# Fitting a minibinder to serine acetyltransferase

Let's begin with an arginine on our target, serine acetyltransferase. It shares a helix with a cluster of aromatic rings, so a binder meets positive charge and greasy surface side by side.

Here is the target: MISNIKDLREFLREDRDALRVKFTFKNVIFNNIWKFQRNLRYVEYLTNTNSKFLLYFFKFRLNRLGIKLGFSIPPNVFDKGLSIAHYGTIVVNKNARIGKNCRLHICVNIGADYNQPLLAPHIGDNCYIGPGAKIFGGVKIADNIKIGANAVVNKSFFESDKTLVGVPARAL

And here is our 64-residue starting minibinder: SKFFKNMSEEEYEILIDAIEAMLEFMYKNGFSKKTIEDFLKIFAKDAGMTLEELEELVEEVLEQ

Backbone model:
Amino acid sequence: MISNIKDLREFLREDRDALRVKFTFKNVIFNNIWKFQRNLRYVEYLTNTNSKFLLYFFKFRLNRLGIKLGFSIPPNVFDKGLSIAHYGTIVVNKNARIGKNCRLHICVNIGADYNQPLLAPHIGDNCYIGPGAKIFGGVKIADNIKIGANAVVNKSFFESDKTLVGVPARAL
Amino acid sequence: SKFFKNMSEEEYEILIDAIEAMLEFMYKNGFSKKTIEDFLKIFAKDAGMTLEELEELVEEVLEQ
Repeated sequence: MISNIKDLREFLREDRDALRVKFTFKNVIFNNIWKFQRNLRYVEYLTNTNSKFLLYFFKFRLNRLGIKLGFSIPPNVFDKGLSIAHYGTIVVNKNARIGKNCRLHICVNIGADYNQPLLAPHIGDNCYIGPGAKIFGGVKIADNIKIGANAVVNKSFFESDKTLVGVPARAL
Repeated sequence: SKFFKNMSEEEYEILIDAIEAMLEFMYKNGFSKKTIEDFLKIFAKDAGMTLEELEELVEEVLEQ
């Protein structure tokens, strides 16, 4: 969670490194995925520090970037080192929690339980979420999991270092 | 500028994003091009931006 300026700088650096984006003026201005991720972290920082005036401006900018890229990603869901692979539809529930160093593809839904909307996925560190994956409900996913393309994850997987595939997903 | 030489990469990113967000707000709310340019000149000078960087930032804001 970003609760001070030191945390904000760390999250920005870890996200940039995960994206493998070089520090240049042109990348700061024109790399839209990195711009979205930086603005996501600003909104997290401002939300967590109750800085309401600036929060208004950065929430507005985050929403516009989100619409442009197809991203519906709330603050305080993803830990540091987030790497979004491509523009395209991503929808994530605000109650989801995903650990460090997530590699996230597009056409992904991370949703709450339909009957219990406060229950959303908790996903560990160093996970890969493949394109088209659907992960929903109060499921818990271990560290170092690879979720395969179009996998539908509707139950928990507690064993690390597995690949989840299929509808419904099974560990390989 | 001395500001840039003493900034971390992340502080530079934050500064540029803050300037861009402010300019986007001004543009979307009907501020004149002259007012936007005058505002930008004040902050860009203090931040140590080159004229080329200033021009690219203005172009990105106006392209939206």

That arginine is the target's R61, and the binder's first helix lies across it, while its third helix meets the target's F25, I29 and F30. Every structure and binding verdict here comes from computation rather than measurement. We compare each mutant with the parent sequence, the best design so far, and only improvements are carried forward.

## D17N and E20D

For D17N with E20D, the predicted call is far worse. In the parent sequence, these first-helix acids both pair with target R61; D17 also engages target R38 and Y42, and E20 reaches target K35. The mutant cannot be placed reliably. Removing one charge and shortening the other probably disrupts this network.

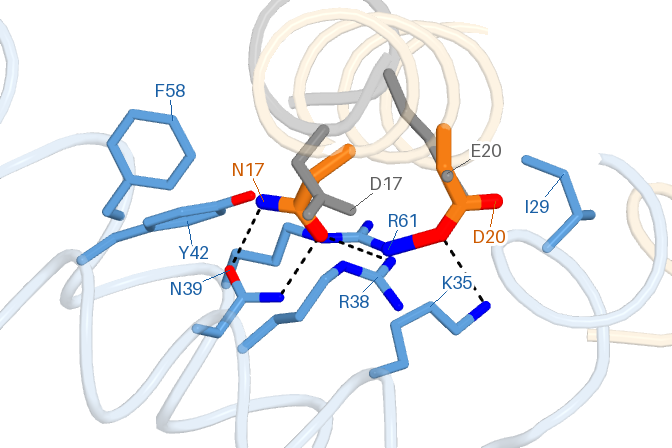
D17N and E20D, with old side chains gray, new ones orange, and target residues including K35, R38, Y42 and R61 blue. In every panel, a dashed line is a polar contact in that particular model; only those that persist from model to model count as bonds in the text.

## E9D and E10D

When E9D and E10D enter the parent sequence, predicted binding is essentially unchanged. Shortened, these first-helix acids give up their salt bridges to target R13 and R16, but D10 finds target R9. This arginine-rich patch seems to offer alternative partners.

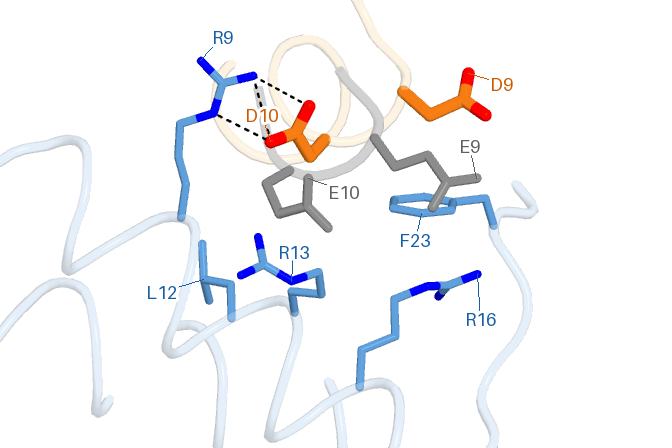
E9D and E10D beside target R9, R13, R16 and F23.

## F3Y and A18T

The F3Y, A18T mutant is a keeper, predicted to bind better. Binder position 3, in a loop, makes no lasting contact either way, and position 18, in the first helix, only grazes target F58 before and after. A backbone hydrogen bond appears between binder I14 and target Y42, but neither swap's own contacts explain the gain. Both go forward.

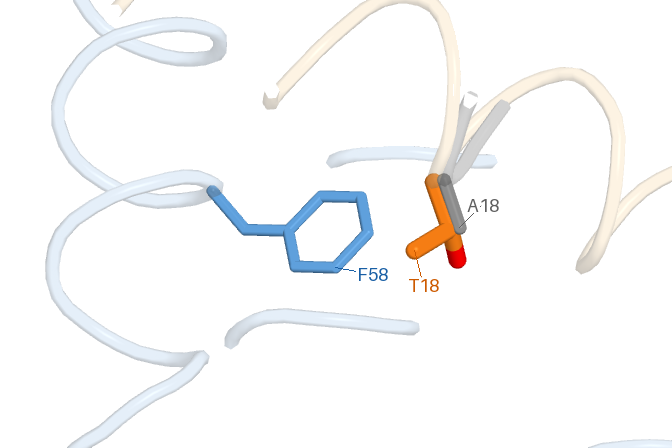
A18T beside target F58.

## E53D and L57R

The modelled outcome of E53D with L57R is a loss. On the third helix, position 53 still rests against target F25. But a leucine that brushed target I29 becomes an arginine near target K35, so repulsion is a plausible cause.

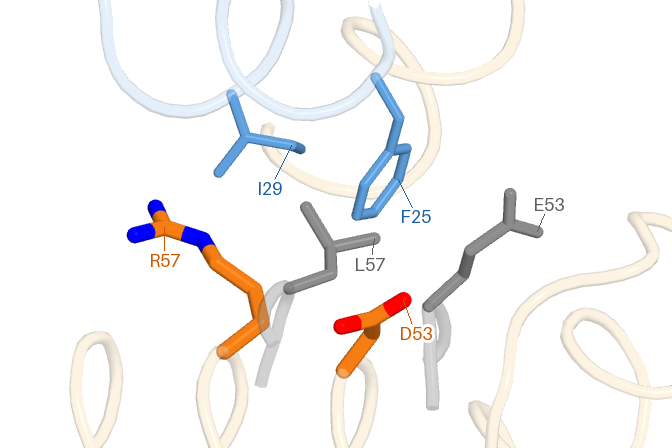
E53D and L57R with target F25 and I29.

## E9N and D17V

For predicted binding, E9N with D17V is severely detrimental. Binder E9 had paired with target R16, and D17 with target R38 and R61. Neither replacement is charged, and no dependable binding arrangement emerges. Suspicion falls on D17 again, though it does not change alone.

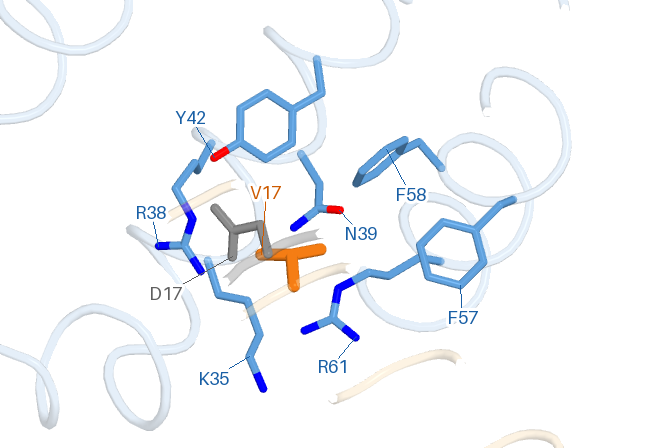
D17V among target R38, Y42, F58 and R61.

## Q64W

We evaluate Q64W, which neither helps nor hurts computed binding. The binder's last residue goes from skimming target R64 to lying against R64 and L65, with a backbone hydrogen bond to the arginine. Meanwhile binder D17 loses target R61, perhaps cancelling the benefit.

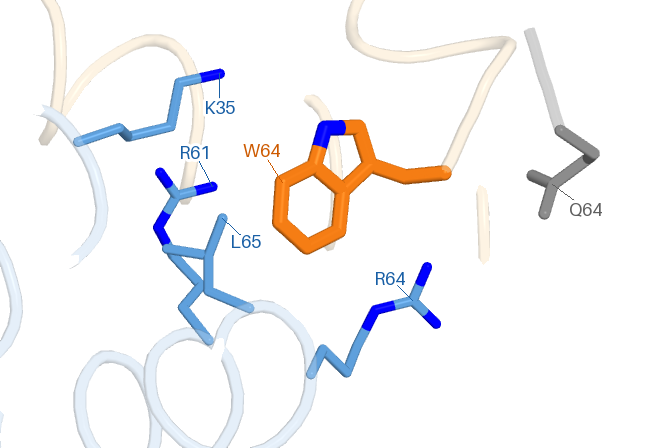
Q64W near target R61, R64 and L65, with the old binder laid onto the new pose.

## E9D and E13I

For E9D with E13I, the predicted call is no real difference. Binder D9 keeps the salt bridge to target R16. I13 cannot form one, yet it still nestles against target F23, W34 and R38, suggesting that packing is much of this first-helix position's job.

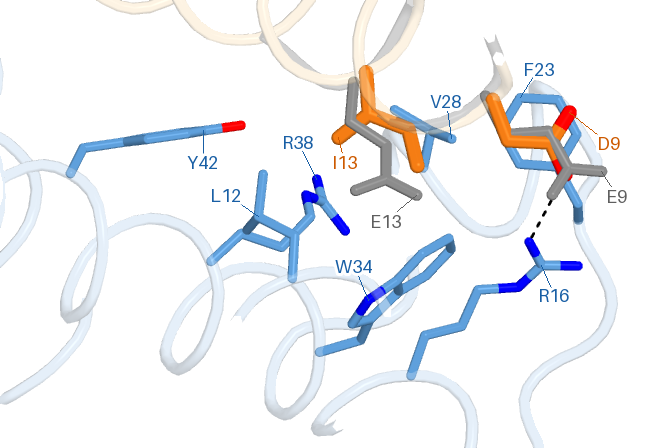
E9D and E13I with target R16, F23, W34 and R38.

## E24Y

When E24Y enters the parent sequence, predicted binding improves. Late in the first helix, a salt bridge to target R64 gives way to a ring lying against target F60 and R64. Tyrosine plausibly suits both an aromatic neighbour and arginine's long, flat-ended side chain. This lone swap earns the credit, and we keep it.

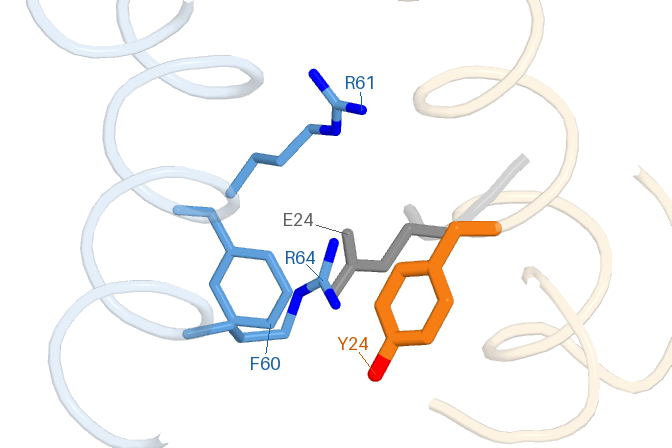
E24Y beside target F60, R61 and R64.

## I14E and Q64Y

The I14E, Q64Y mutant is one to drop, with far worse predicted binding. Binder I14 had sat against target L12 and Y42; glutamate gains a salt bridge to target R9 but loses L12 and the backbone hydrogen bond to Y42. The terminal tyrosine trades a hydrogen bond with target R64 for packing. Charge in a hydrophobic spot seems the likelier problem.

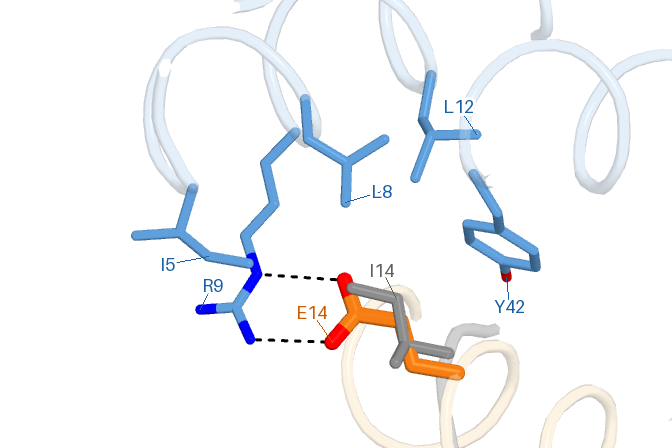
I14E among target L8, R9, L12 and Y42.

## D17F and E60Y

The computed outcome of D17F with E60Y is a large loss. Binder D17 had held target R38, Y42 and R61, while E60, on the third helix, paired with target K35. With rings replacing both acids, the model finds no convincing placement. Lost charge and added bulk may both contribute.

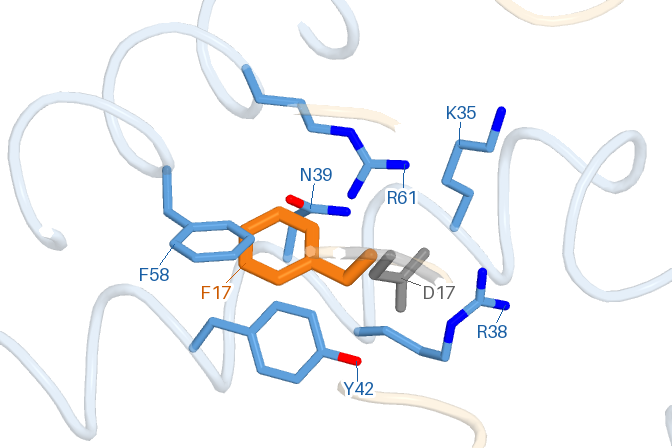
D17F laid onto the earlier design's pose, near target R38, Y42 and R61.

## Y12T and E60D

For modelled binding, Y12T with E60D is detrimental. Binder position 12 still touches target F23, and position 60 keeps target F30 and K35 while adding I29. The contacts don't explain the loss, although threonine offers less surface than tyrosine.

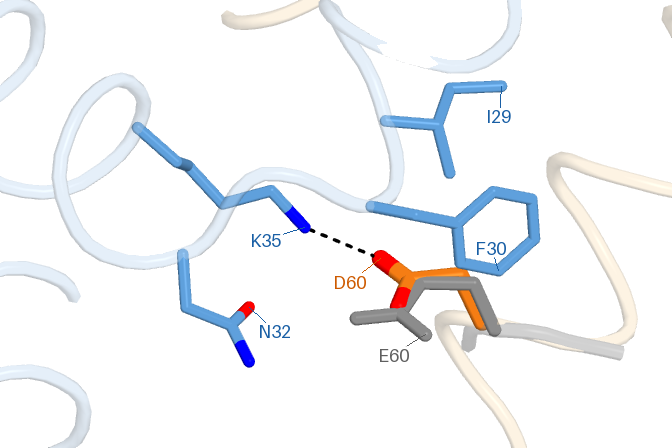
E60D with target I29, F30 and K35.

## A44G

We evaluate A44G, and predicted binding is neither helped nor hurt. This second-helix position has no persistent contact with the target as either residue. Glycine can loosen a helix, but no cost is apparent here.

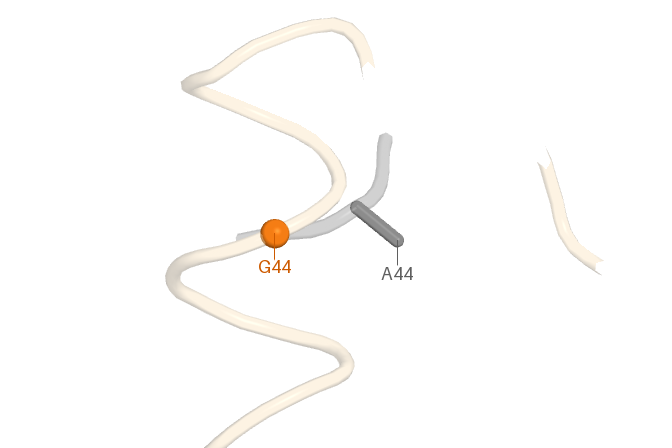
A44G, with no target residue close enough to draw.

## E20I and E56M

For E20I with E56M, the predicted call is better. Binder position 20 gives up salt bridges to target K35 and R61, and instead leans on R61. On the third helix, methionine replaces a salt bridge to target K26 with packing across F25, K26, I29 and F30. A flexible, greasy chain plausibly suits that patch, though we cannot divide the credit. Both swaps join the parent sequence.

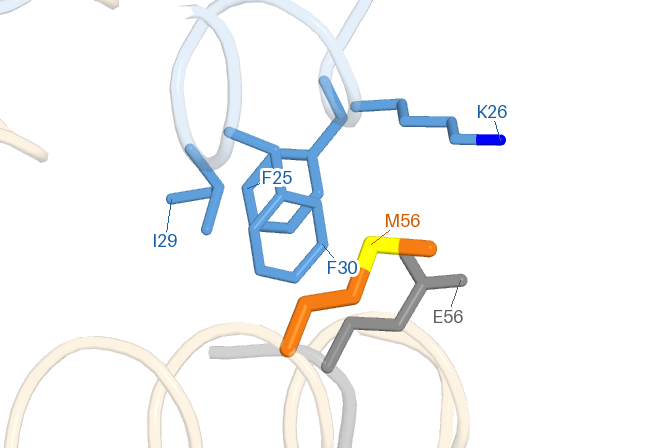
E56M with target F25, K26, I29 and F30.

## Y12W and Y24E

When Y12W and Y24E are introduced, expected binding stays about level. Tryptophan keeps target F23 and F25 and adds V28. Glutamate at 24 loses target F60 but pairs with R61 and R64. The larger ring may offset losing Y24, or glutamate may fare better now that neighbouring binder E20 is gone.

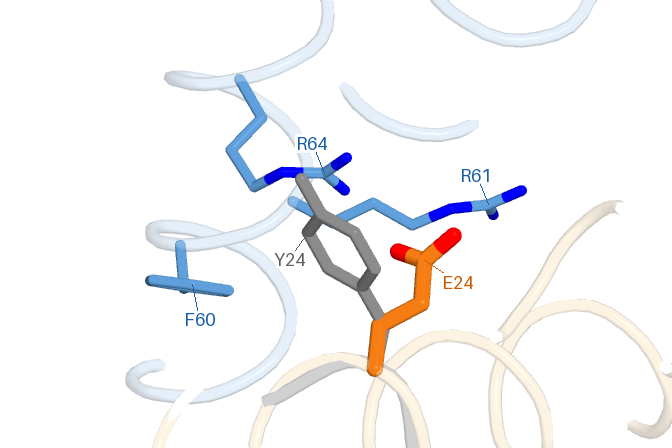
Y24E beside target F60, R61 and R64.

## F25Y and E53N

The F25Y, E53N mutant shows no predicted gain or loss. The binder's ring at 25 keeps target F57 and F60, though it loses Y56. Binder N53 touches the target's own F25 as the glutamate did, so charge seems dispensable there.

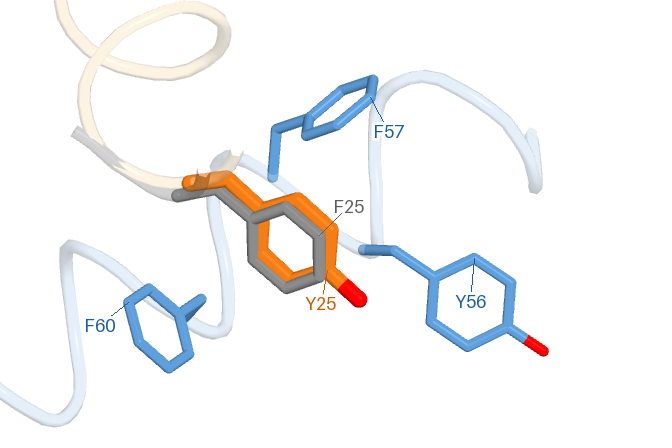
The binder's F25Y with target Y56, F57 and F60.

## K28R

The modelled outcome of K28R is essentially no change. Near the end of the first helix, either side chain rests on target F60 and holds a positive charge close to target R64. Similar chemistry, it seems, gives a similar result.

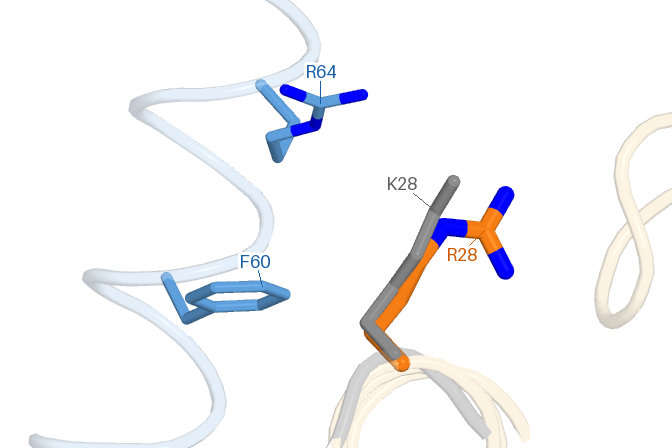
K28R beside target F60 and R64.

## E11A and I16T

For predicted binding, E11A with I16T is detrimental. Alanine abandons the first helix's salt bridge from position 11 to target R9, and the smaller, more polar threonine touches target V28 instead of F25. Either change could account for the decline.

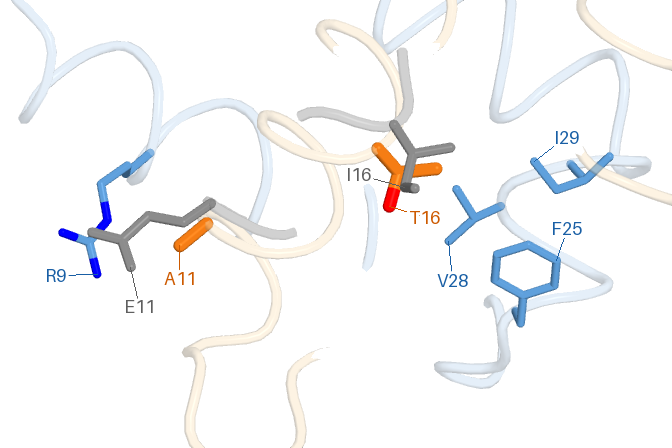
E11A and I16T with target R9, F25, V28 and I29.

## What this target wants

Our best design carries F3Y, A18T, E20I, E24Y and E56M, and is predicted to bind far better than the start.

Here is its sequence: SKYFKNMSEEEYEILIDTIIAMLYFMYKNGFSKKTIEDFLKIFAKDAGMTLEELEMLVEEVLEQ

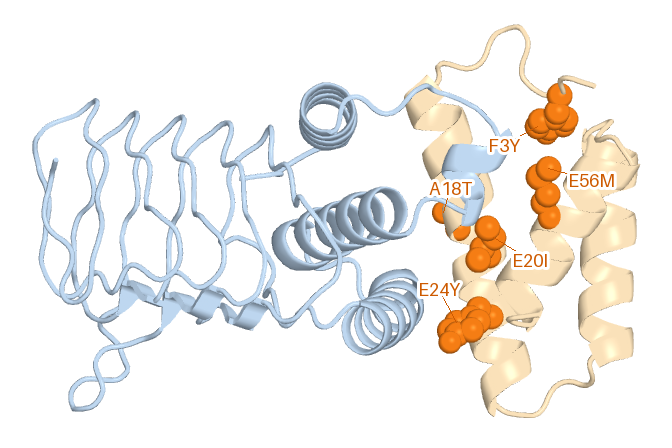
The final complex, target pale blue and binder pale orange, with side chains that differ from the start as orange spheres.

So what do the predictions favor? At the centre, they favor an aspartate at binder position 17, engaging target R38, Y42 and R61. Every mutant replacing it fares far worse, although each carries a second swap. Binder acids at 9 to 11 face the target's R9, R13 and R16, with some freedom of length at 9 and 10, and another at 60 meets target K35.

Around those charges, the predictions favor packing: isoleucines at binder positions 14, 16 and 20, rings at 12, 24 and 25, and methionine at 56. Of these, only tyrosine at 24 is tested alone, and its advantage may depend on its neighbours.

They argue against charge at binder position 14, a positive residue near target K35, and small polar side chains at binder 12 or 16, all inferred from paired swaps. Even on this positively charged surface, the modelled interface can profit from trading a salt bridge for hydrophobic contact, while the central acid stays in place.